# Editing a minibinder against an S18P alanine acetyltransferase

The target, SSU ribosomal protein S18P alanine acetyltransferase from Terriglobia (possibly one domain of it): MEKRFAVRRVKPSDIPAILEIETASFGPDAYDRKLFAEYTRNCGELFLVALEGTRVVGYAITCLCAAKSGIRAELVSLAVHPTVLGKGAAPALMESILRRLKLRRVSRFGLTVKVMNTRAIGFYKKYGFRRLRRVPRYYEDGADGFLFVKDL

The starting 70-residue minibinder: MKATFKNVRVFYDPKQERLILAHDGGPILGQPIPLPKEEAKKFIERLKKEKPSDEEAKEMYQKLLEEKEN

The two are predicted to dock like this:
């Protein structure tokens, strides 16, 4: 058994399951259906879901942006249902993202994360992201953010 | 919360706390702008009131981005 989680692009029928994962992961800060629709519309090529069998158990949204020196990517959100945390769904999503970005010859892949989110930071470092900057009081709650980047 | 023009959309991501400029049905067009929700609301209301062309909206967005990069 080589692979527990399949990864594919989002379909409209996945949105209810994605909303359940989002609510379980972020509570009152969860994206709503309308925002997921905006991201599907504008970033759908890299709006991916992780599946266990037929069940959607995770998602990731990556957006491409034209910049002065080429095409950059940003990881907007990555969430995995609490019931499969630590079981390989987030790695499956990240690895699929990285393959797709390399095929598109994207030069830089970035993200921002709260400085206190040590689990996420550890995960990103494992995938070769490095800290580029610390941004004071980046979030409305006063938390600092780390800007992480991976050159591709 | 969003403002939509002929081929351009400006919308706000409250979890990432960023304004986003995108082509309607297409890619993100510029660097997202970190911005508090109330400032984003003011910018979007300004866009709705002024009803700029696609190119004017892009210029207004770029100007805001440059102001925040200082």
């Amino acid at each position: 058994m080589e692979k527990r989680f399949a990864v594919r692009r989002v379909k409209p029928s996945d949105i209810p399951a994605i909303l359940e994962i989002e609510t379980a992961s972020f509570g009152p800060d969860a994206y709503d259906r309308k925002l997921f629709a905006e991201y599907t519309r504008n970033c759908g090529e890299l709006f991916l879901v992780a599946l266990e069998g037929t069940r959607v158990v995770g998602y990731a949204i990556t957006c491409l942006c034209a910049a002065k020196s080429g095409i950059r990517a940003e990881l907007v959100s990555l969430a995995v249902h609490p019931t499969v945390l630590g079981k390989g769904a987030a790695p499956a999503l990240m690895e699929s993202i990285l393959r797709r970005l390399k095929l598109r010859r994207v030069s830089r892949f970035g993200l921002t994360v709260k400085v206190m989110n040590t689990r996420a930071i550890g995960f990103y470092k494992k995938y070769g992201f490095r800290r580029l900057r610390r941004v004071p009081r980046y979030y409305e709650d006063g938390a600092d953010g780390f800007l992480f980047v991976k050159d591709l | 919360m969003k403002a939509t023009f002929k081929n351009v959309r400006v919308f706000y991501d409250p979890k990432q706390e960023r304004l986003i400029l995108a082509h309607d049905g297409g890619p993100i067009l510029g660097q997202p702008i970190p911005l508090p929700k109330e400032e984003a609301k003011k910018f979007i209301e300004r866009l709705k009131k002024e009803k700029p062309s696609d190119e004017e909206a892009k210029e207004m967005y770029q100007k805001l981005l440059e102001e925040k990069e200082n």

The target site combines aromatics (F26, Y31, Y39, Y138, Y139), acids (E22, D29, E38, E74, E140), a helical stretch bearing R41 and N42, and a largely nonpolar strand from C63 to A66. All structures and outcomes here come from computation rather than measurement. Each design edits the incumbent, meaning the best binder so far.

## Design 1

With K to S at position 15 and R to W at position 18, the binder is predicted to bind worse. Its loop and third strand each lose a positive charge, which may suit an acidic site poorly. Neither this variant nor the start docks reliably, so that is only chemical inference.

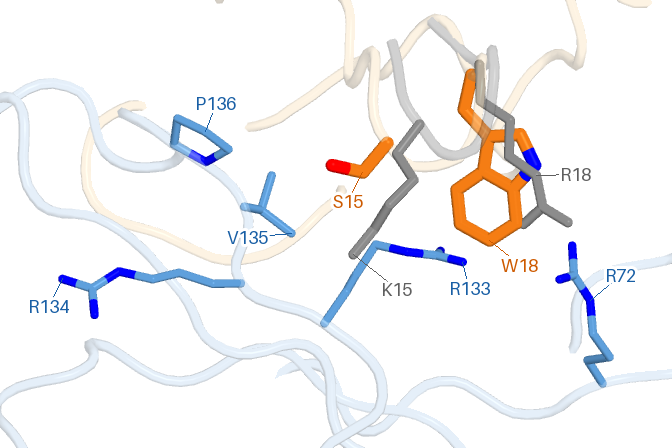
K to S at 15 and R to W at 18, with the old binder overlaid on the new pose: old side chains gray, new ones orange, and target residues, including R72 and R133, blue. The close-ups each come from a single predicted structure, whose polar contacts are dashed; the text goes by what most predictions agree on, which may be fewer bonds.

## Design 2

Once D to L at position 13 and K to T at position 15 go in, modelled binding is looser. Both edits remove charges around the end of the binder's second strand, but there is no dependable pose to show which matters.

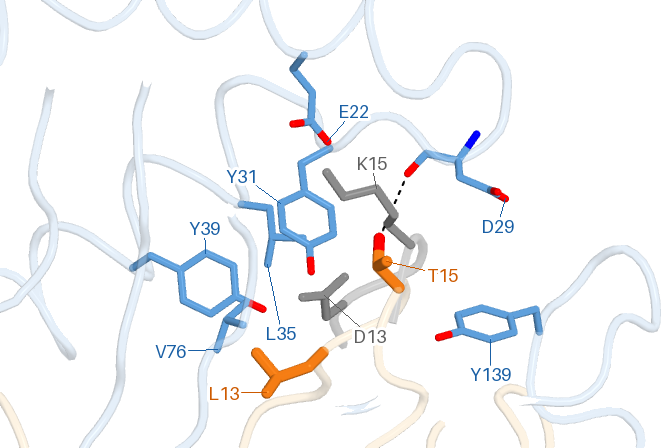
D to L at 13 and K to T at 15, with target E22, Y31 and Y39.

## Design 3

Next come K to R at position 2 and F to H at position 11; binding drops, per the model. The first keeps its charge, while the second makes a strand aromatic smaller and more polar. Lost hydrophobic surface is a possible cause, though the placement is uncertain.

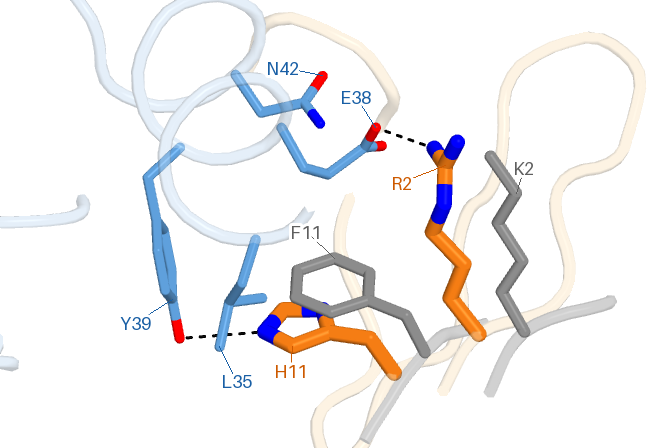
K to R at 2 and F to H at 11, with target L35, E38 and Y39.

## Design 4

The expected effect of K to F at position 15 and D to E at position 24 is weaker binding. One binder loop trades a flexible cation for a ring, and another lengthens an acid. No trustworthy contacts separate the two.

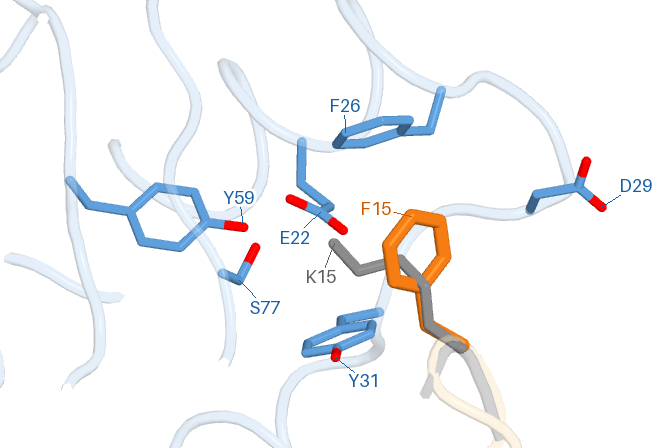
K to F at 15, with target E22, F26 and Y31.

## Design 5

Set Q to F at position 16 and I to H at position 28 against the incumbent, and the prediction favors the incumbent. A polar loop residue turns hydrophobic while a hydrophobic one turns polar. Either could hurt, and the docking remains unresolved.

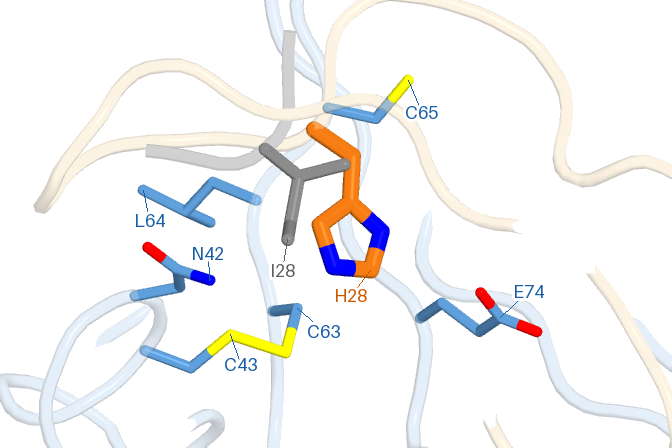
I to H at 28, with target C63, L64 and C65.

## Design 6

With F to I at position 11 and K to M at position 15, predicted binding is worse. Isoleucine stays hydrophobic without the ring, and methionine keeps much of lysine's reach without the charge. Perhaps those missing features matter, but no settled pose confirms it.

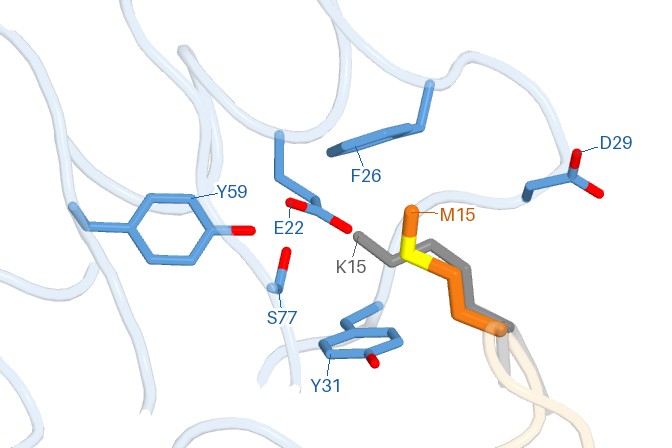
K to M at 15, with target E22, F26 and S77.

## Design 7

After K to L at position 15 and D to A at position 24, the binder is expected to hold on more loosely. Both loop residues lose the ability to form salt bridges. The complex is too uncertain to say whether any are actually broken.

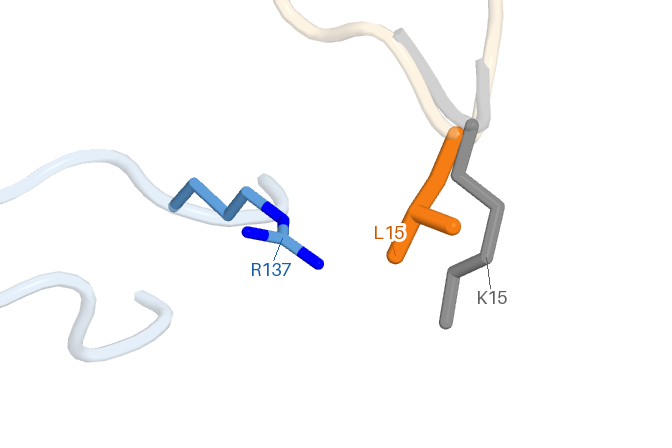
K to L at 15, with target R137 and the old binder overlaid on the new pose.

## Design 8

Try K to R at position 15 and E to D at position 17, and modelled binding holds about steady. Both edits conserve charge, which may explain the tolerance, although the pose is still doubtful. The start remains the incumbent.

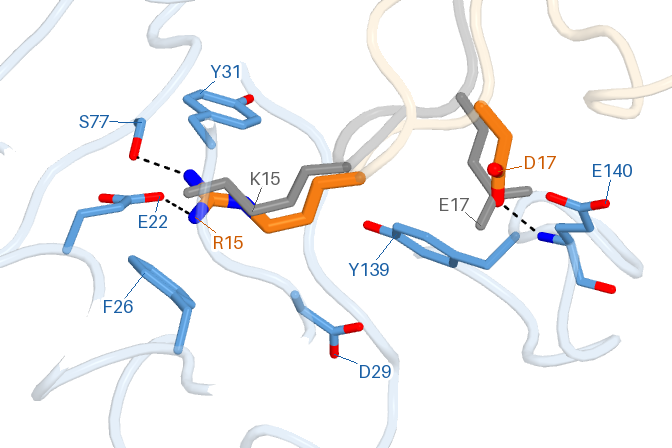
K to R at 15 and E to D at 17, with target E22, Y139 and E140.

## Design 9

The predicted effect of D to N at position 13 and Q to R at position 31 is weaker binding. There are no reliable contacts to interpret. Both edits make the binder more positive, so simply opposing the site's charge seems insufficient.

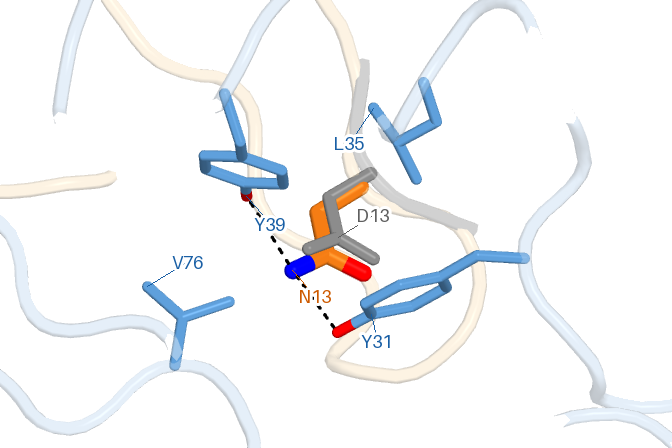
D to N at 13, with target Y31 and Y39.

## Design 10

D to E at position 13 with R to K at position 18 gives the incumbent the computed advantage. Charges are preserved on both binder strands, so reach or hydrogen-bond geometry may matter, though the uncertain pose cannot show how.

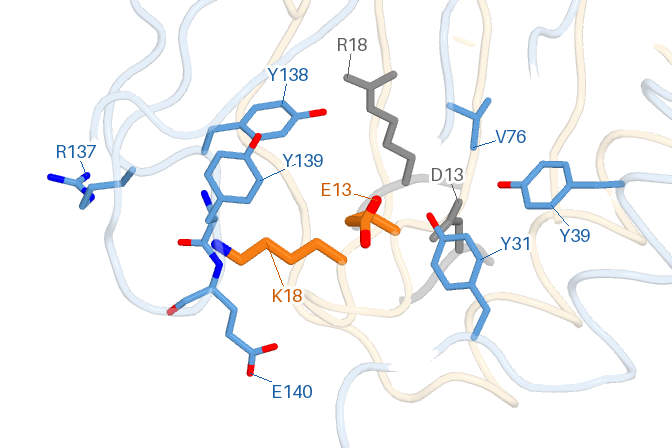
D to E at 13 and R to K at 18, with target Y31, Y39 and Y138.

## Design 11

With R to V at position 9 and Y to I at position 12, the binder is predicted to bind worse. Beta-branched residues generally suit strands, but these replace long side chains capable of hydrogen bonding. No credible pose ties the loss to a contact.

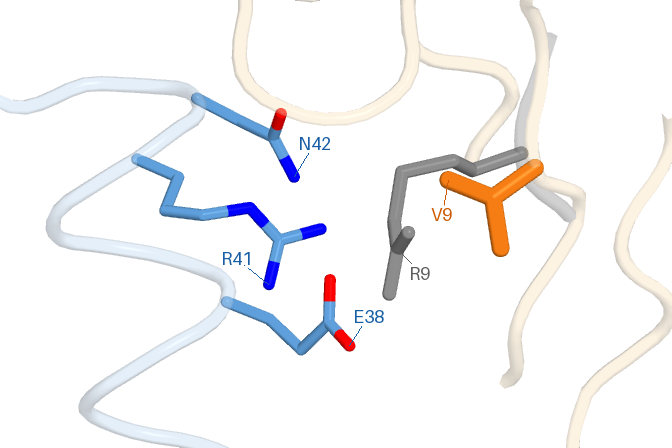
R to V at 9, with target E38, R41 and N42.

## Design 12

Once D to L at position 13 and I to W at position 20 are made, computed binding loosens. Placement is again unclear. Leucine, asparagine and glutamate at 13 have all accompanied losses, hinting at a preference for aspartate, but each came with another edit.

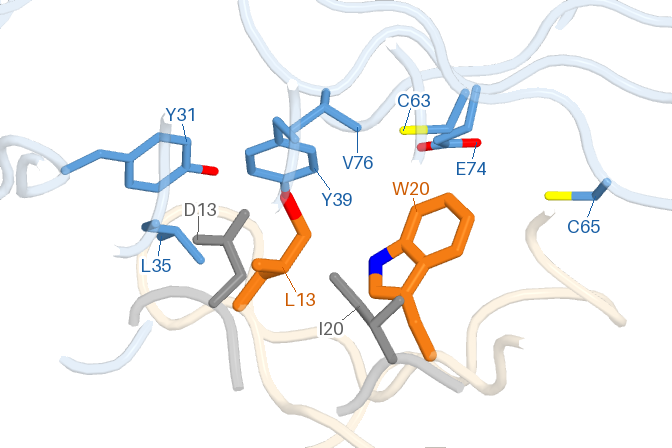
D to L at 13 and I to W at 20, with target Y31, Y39 and E74.

## Design 13

Here we have Y to I at position 12 and G to Y at position 26; predicted binding falls. The binder loses a strand aromatic and gains one in place of a flexible loop glycine. Without a firm pose, the cause stays open.

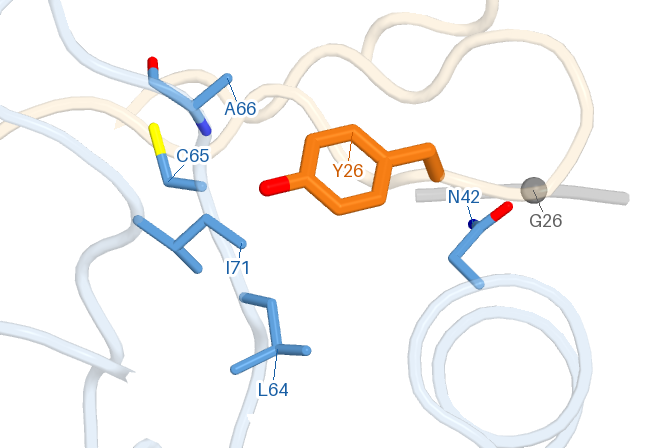
G to Y at 26, with target N42, L64 and I71.

## Design 14

Q to D at position 16 and D to A at position 24 are expected to weaken binding. Together they move an acid between binder loops with no net charge change. Its location may matter, but no dependable contacts test that.

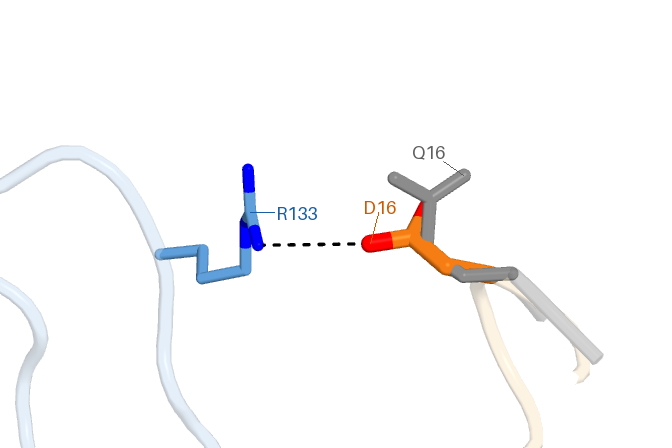
Q to D at 16, with target R133 and the old binder overlaid on the new pose.

## Design 15

Compare K to E at position 15 plus K to R at position 37 with the incumbent, and the model prefers the incumbent. Reversing a loop charge could repel the site's acids, although this variant also lacks a convincing pose.

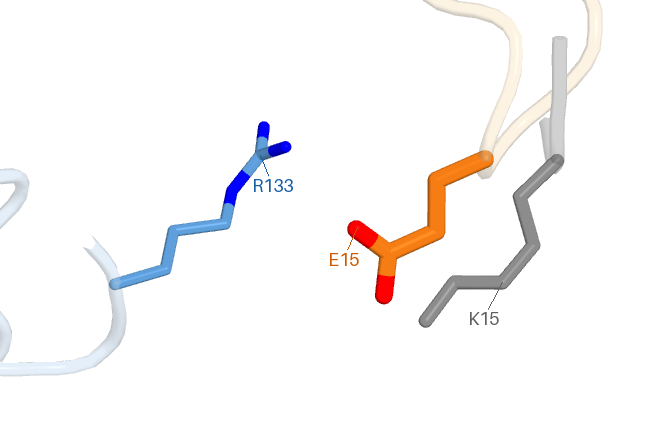
K to E at 15, with target R133 and the old binder overlaid on the new pose.

## Design 16

With E to S at position 17 and L to V at position 29, the binder is predicted to bind far better. Both edits carry forward, and the complex now has a well-defined pose.

Binder V29, in a loop, makes backbone-to-backbone hydrogen bonds with target L64 and A66 and rests against C65. Valine favors an extended backbone, which may help it pair with that strand. Binder S17, on the third strand, only grazes target Y138, Y139 and E140; removing glutamate here could relieve repulsion from E140, which the earlier aspartate would have retained. Neither edit is tested alone, so the credit cannot be divided.

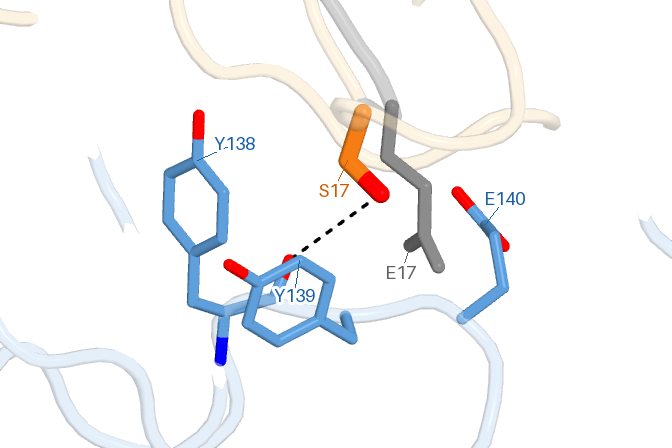
E to S at 17, with target Y138, Y139 and E140.

## Design 17

Once L to I at position 35 and K to R at position 37 go in, modelled binding is tighter, and this becomes the incumbent.

In the binder's first helix, K37 had a backbone hydrogen bond to target E140; R37 instead lies against that glutamate and forms a salt bridge. Binder loop residue L35 brushed E140, whereas I35 has no persistent contact. Elsewhere, binder K2 gains packing with target E38, and binder Y12 loses its hydrogen bond to E140.

Arginine's broad guanidinium suits a carboxylate, making the bridge a plausible contributor. The same edit accompanied a loss in design 15, so its partner edit or the background apparently matters.

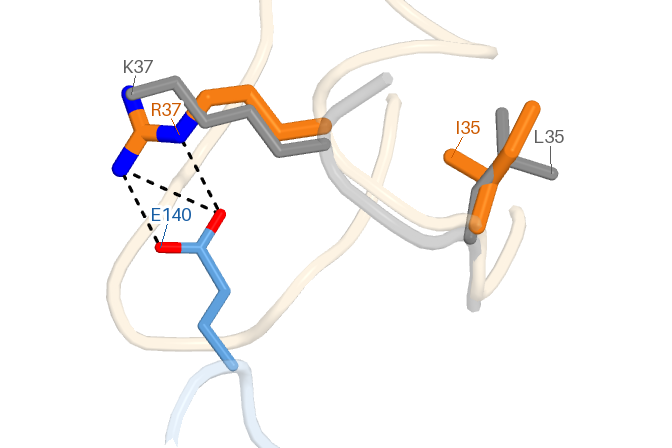
L to I at 35 and K to R at 37, with target E140.

## Design 18

Try A to V at position 3 and G to N at position 26, and binding rises, per the model. Both edits are kept.

The contacts do not explain the gain. Binder position 3 has no lasting target contact either way, and N26 keeps the backbone hydrogen bond that G26 made to target N42. Valine might steady the first strand, or asparagine might restrain the loop without the bulk of the tyrosine tried earlier.

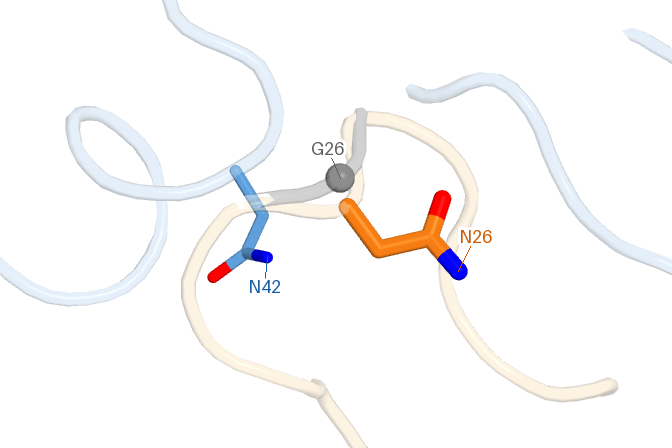
G to N at 26, with target N42.

## Design 19

The expected effect of P to G at position 27 and E to K at position 38 is weaker binding, so the incumbent stays.

Binder position 27 only skims target N42 and L64 before and after, and binder position 38, in the first helix, makes no stable contact. Elsewhere, target N42 loses its hydrogen bond from binder R9 and its backbone hydrogen bond with binder H23. Binder K2 also no longer sits near the like-charged target R41, apparently too little compensation. Swapping rigid proline for glycine may loosen the loop, though the charge reversal could also contribute.

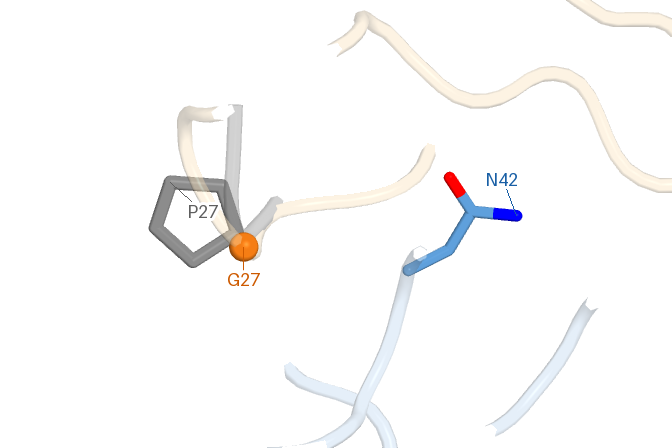
P to G at 27, with target N42.

## What this target wants

The best binder overall is design 18, predicted to bind far better than the start: MKVTFKNVRVFYDPKQSRLILAHDGNPIVGQPIPIPREEAKKFIERLKKEKPSDEEAKEMYQKLLEEKEN

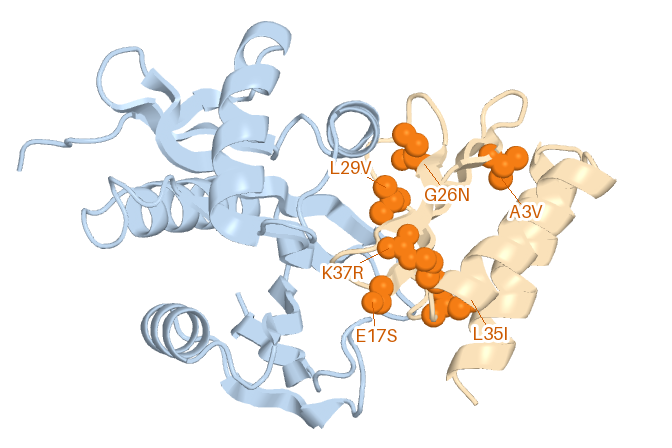
The whole final complex, with the target pale blue, the binder pale orange and side chains that differ from the start as orange spheres.

The retained edits give V3, S17, N26, V29, I35 and R37. They arrived in pairs, so individual preferences are inferences.

Along the target's nonpolar strand, the predictions favor hydrophobic, beta-branched loop residues. Binder V29 pairs with the target backbone, while binder I28 nestles against target L64, C65, A66 and I71. Binder P32 adds packing at target C65.

Around the target's aromatics, they favor hydrophobic bulk beside well-placed polar groups. Binder F11 and I20 cover target Y39, and the short acid D13 hydrogen-bonds to target Y31 and Y39. Position 15 appears to need a long cation: binder K15 lies against target F26 and Y31, bridges to E22 and hydrogen-bonds to S77. Of its replacements, only arginine appears in a design that holds level.

The target's other acids also get positive partners, with binder K2 and R9 at E38, R18 at E74 and R37 at E140. Neutral polar residues meet its backbone, with binder Q16 at target V76 and the small S17 at target Y138.

The predictions argue against removing the positive charge at binder position 15, replacing D13 or F11, keeping an acid at 17, or disturbing the hydrogen bonds that binder R9, H23 and N26 make with target N42.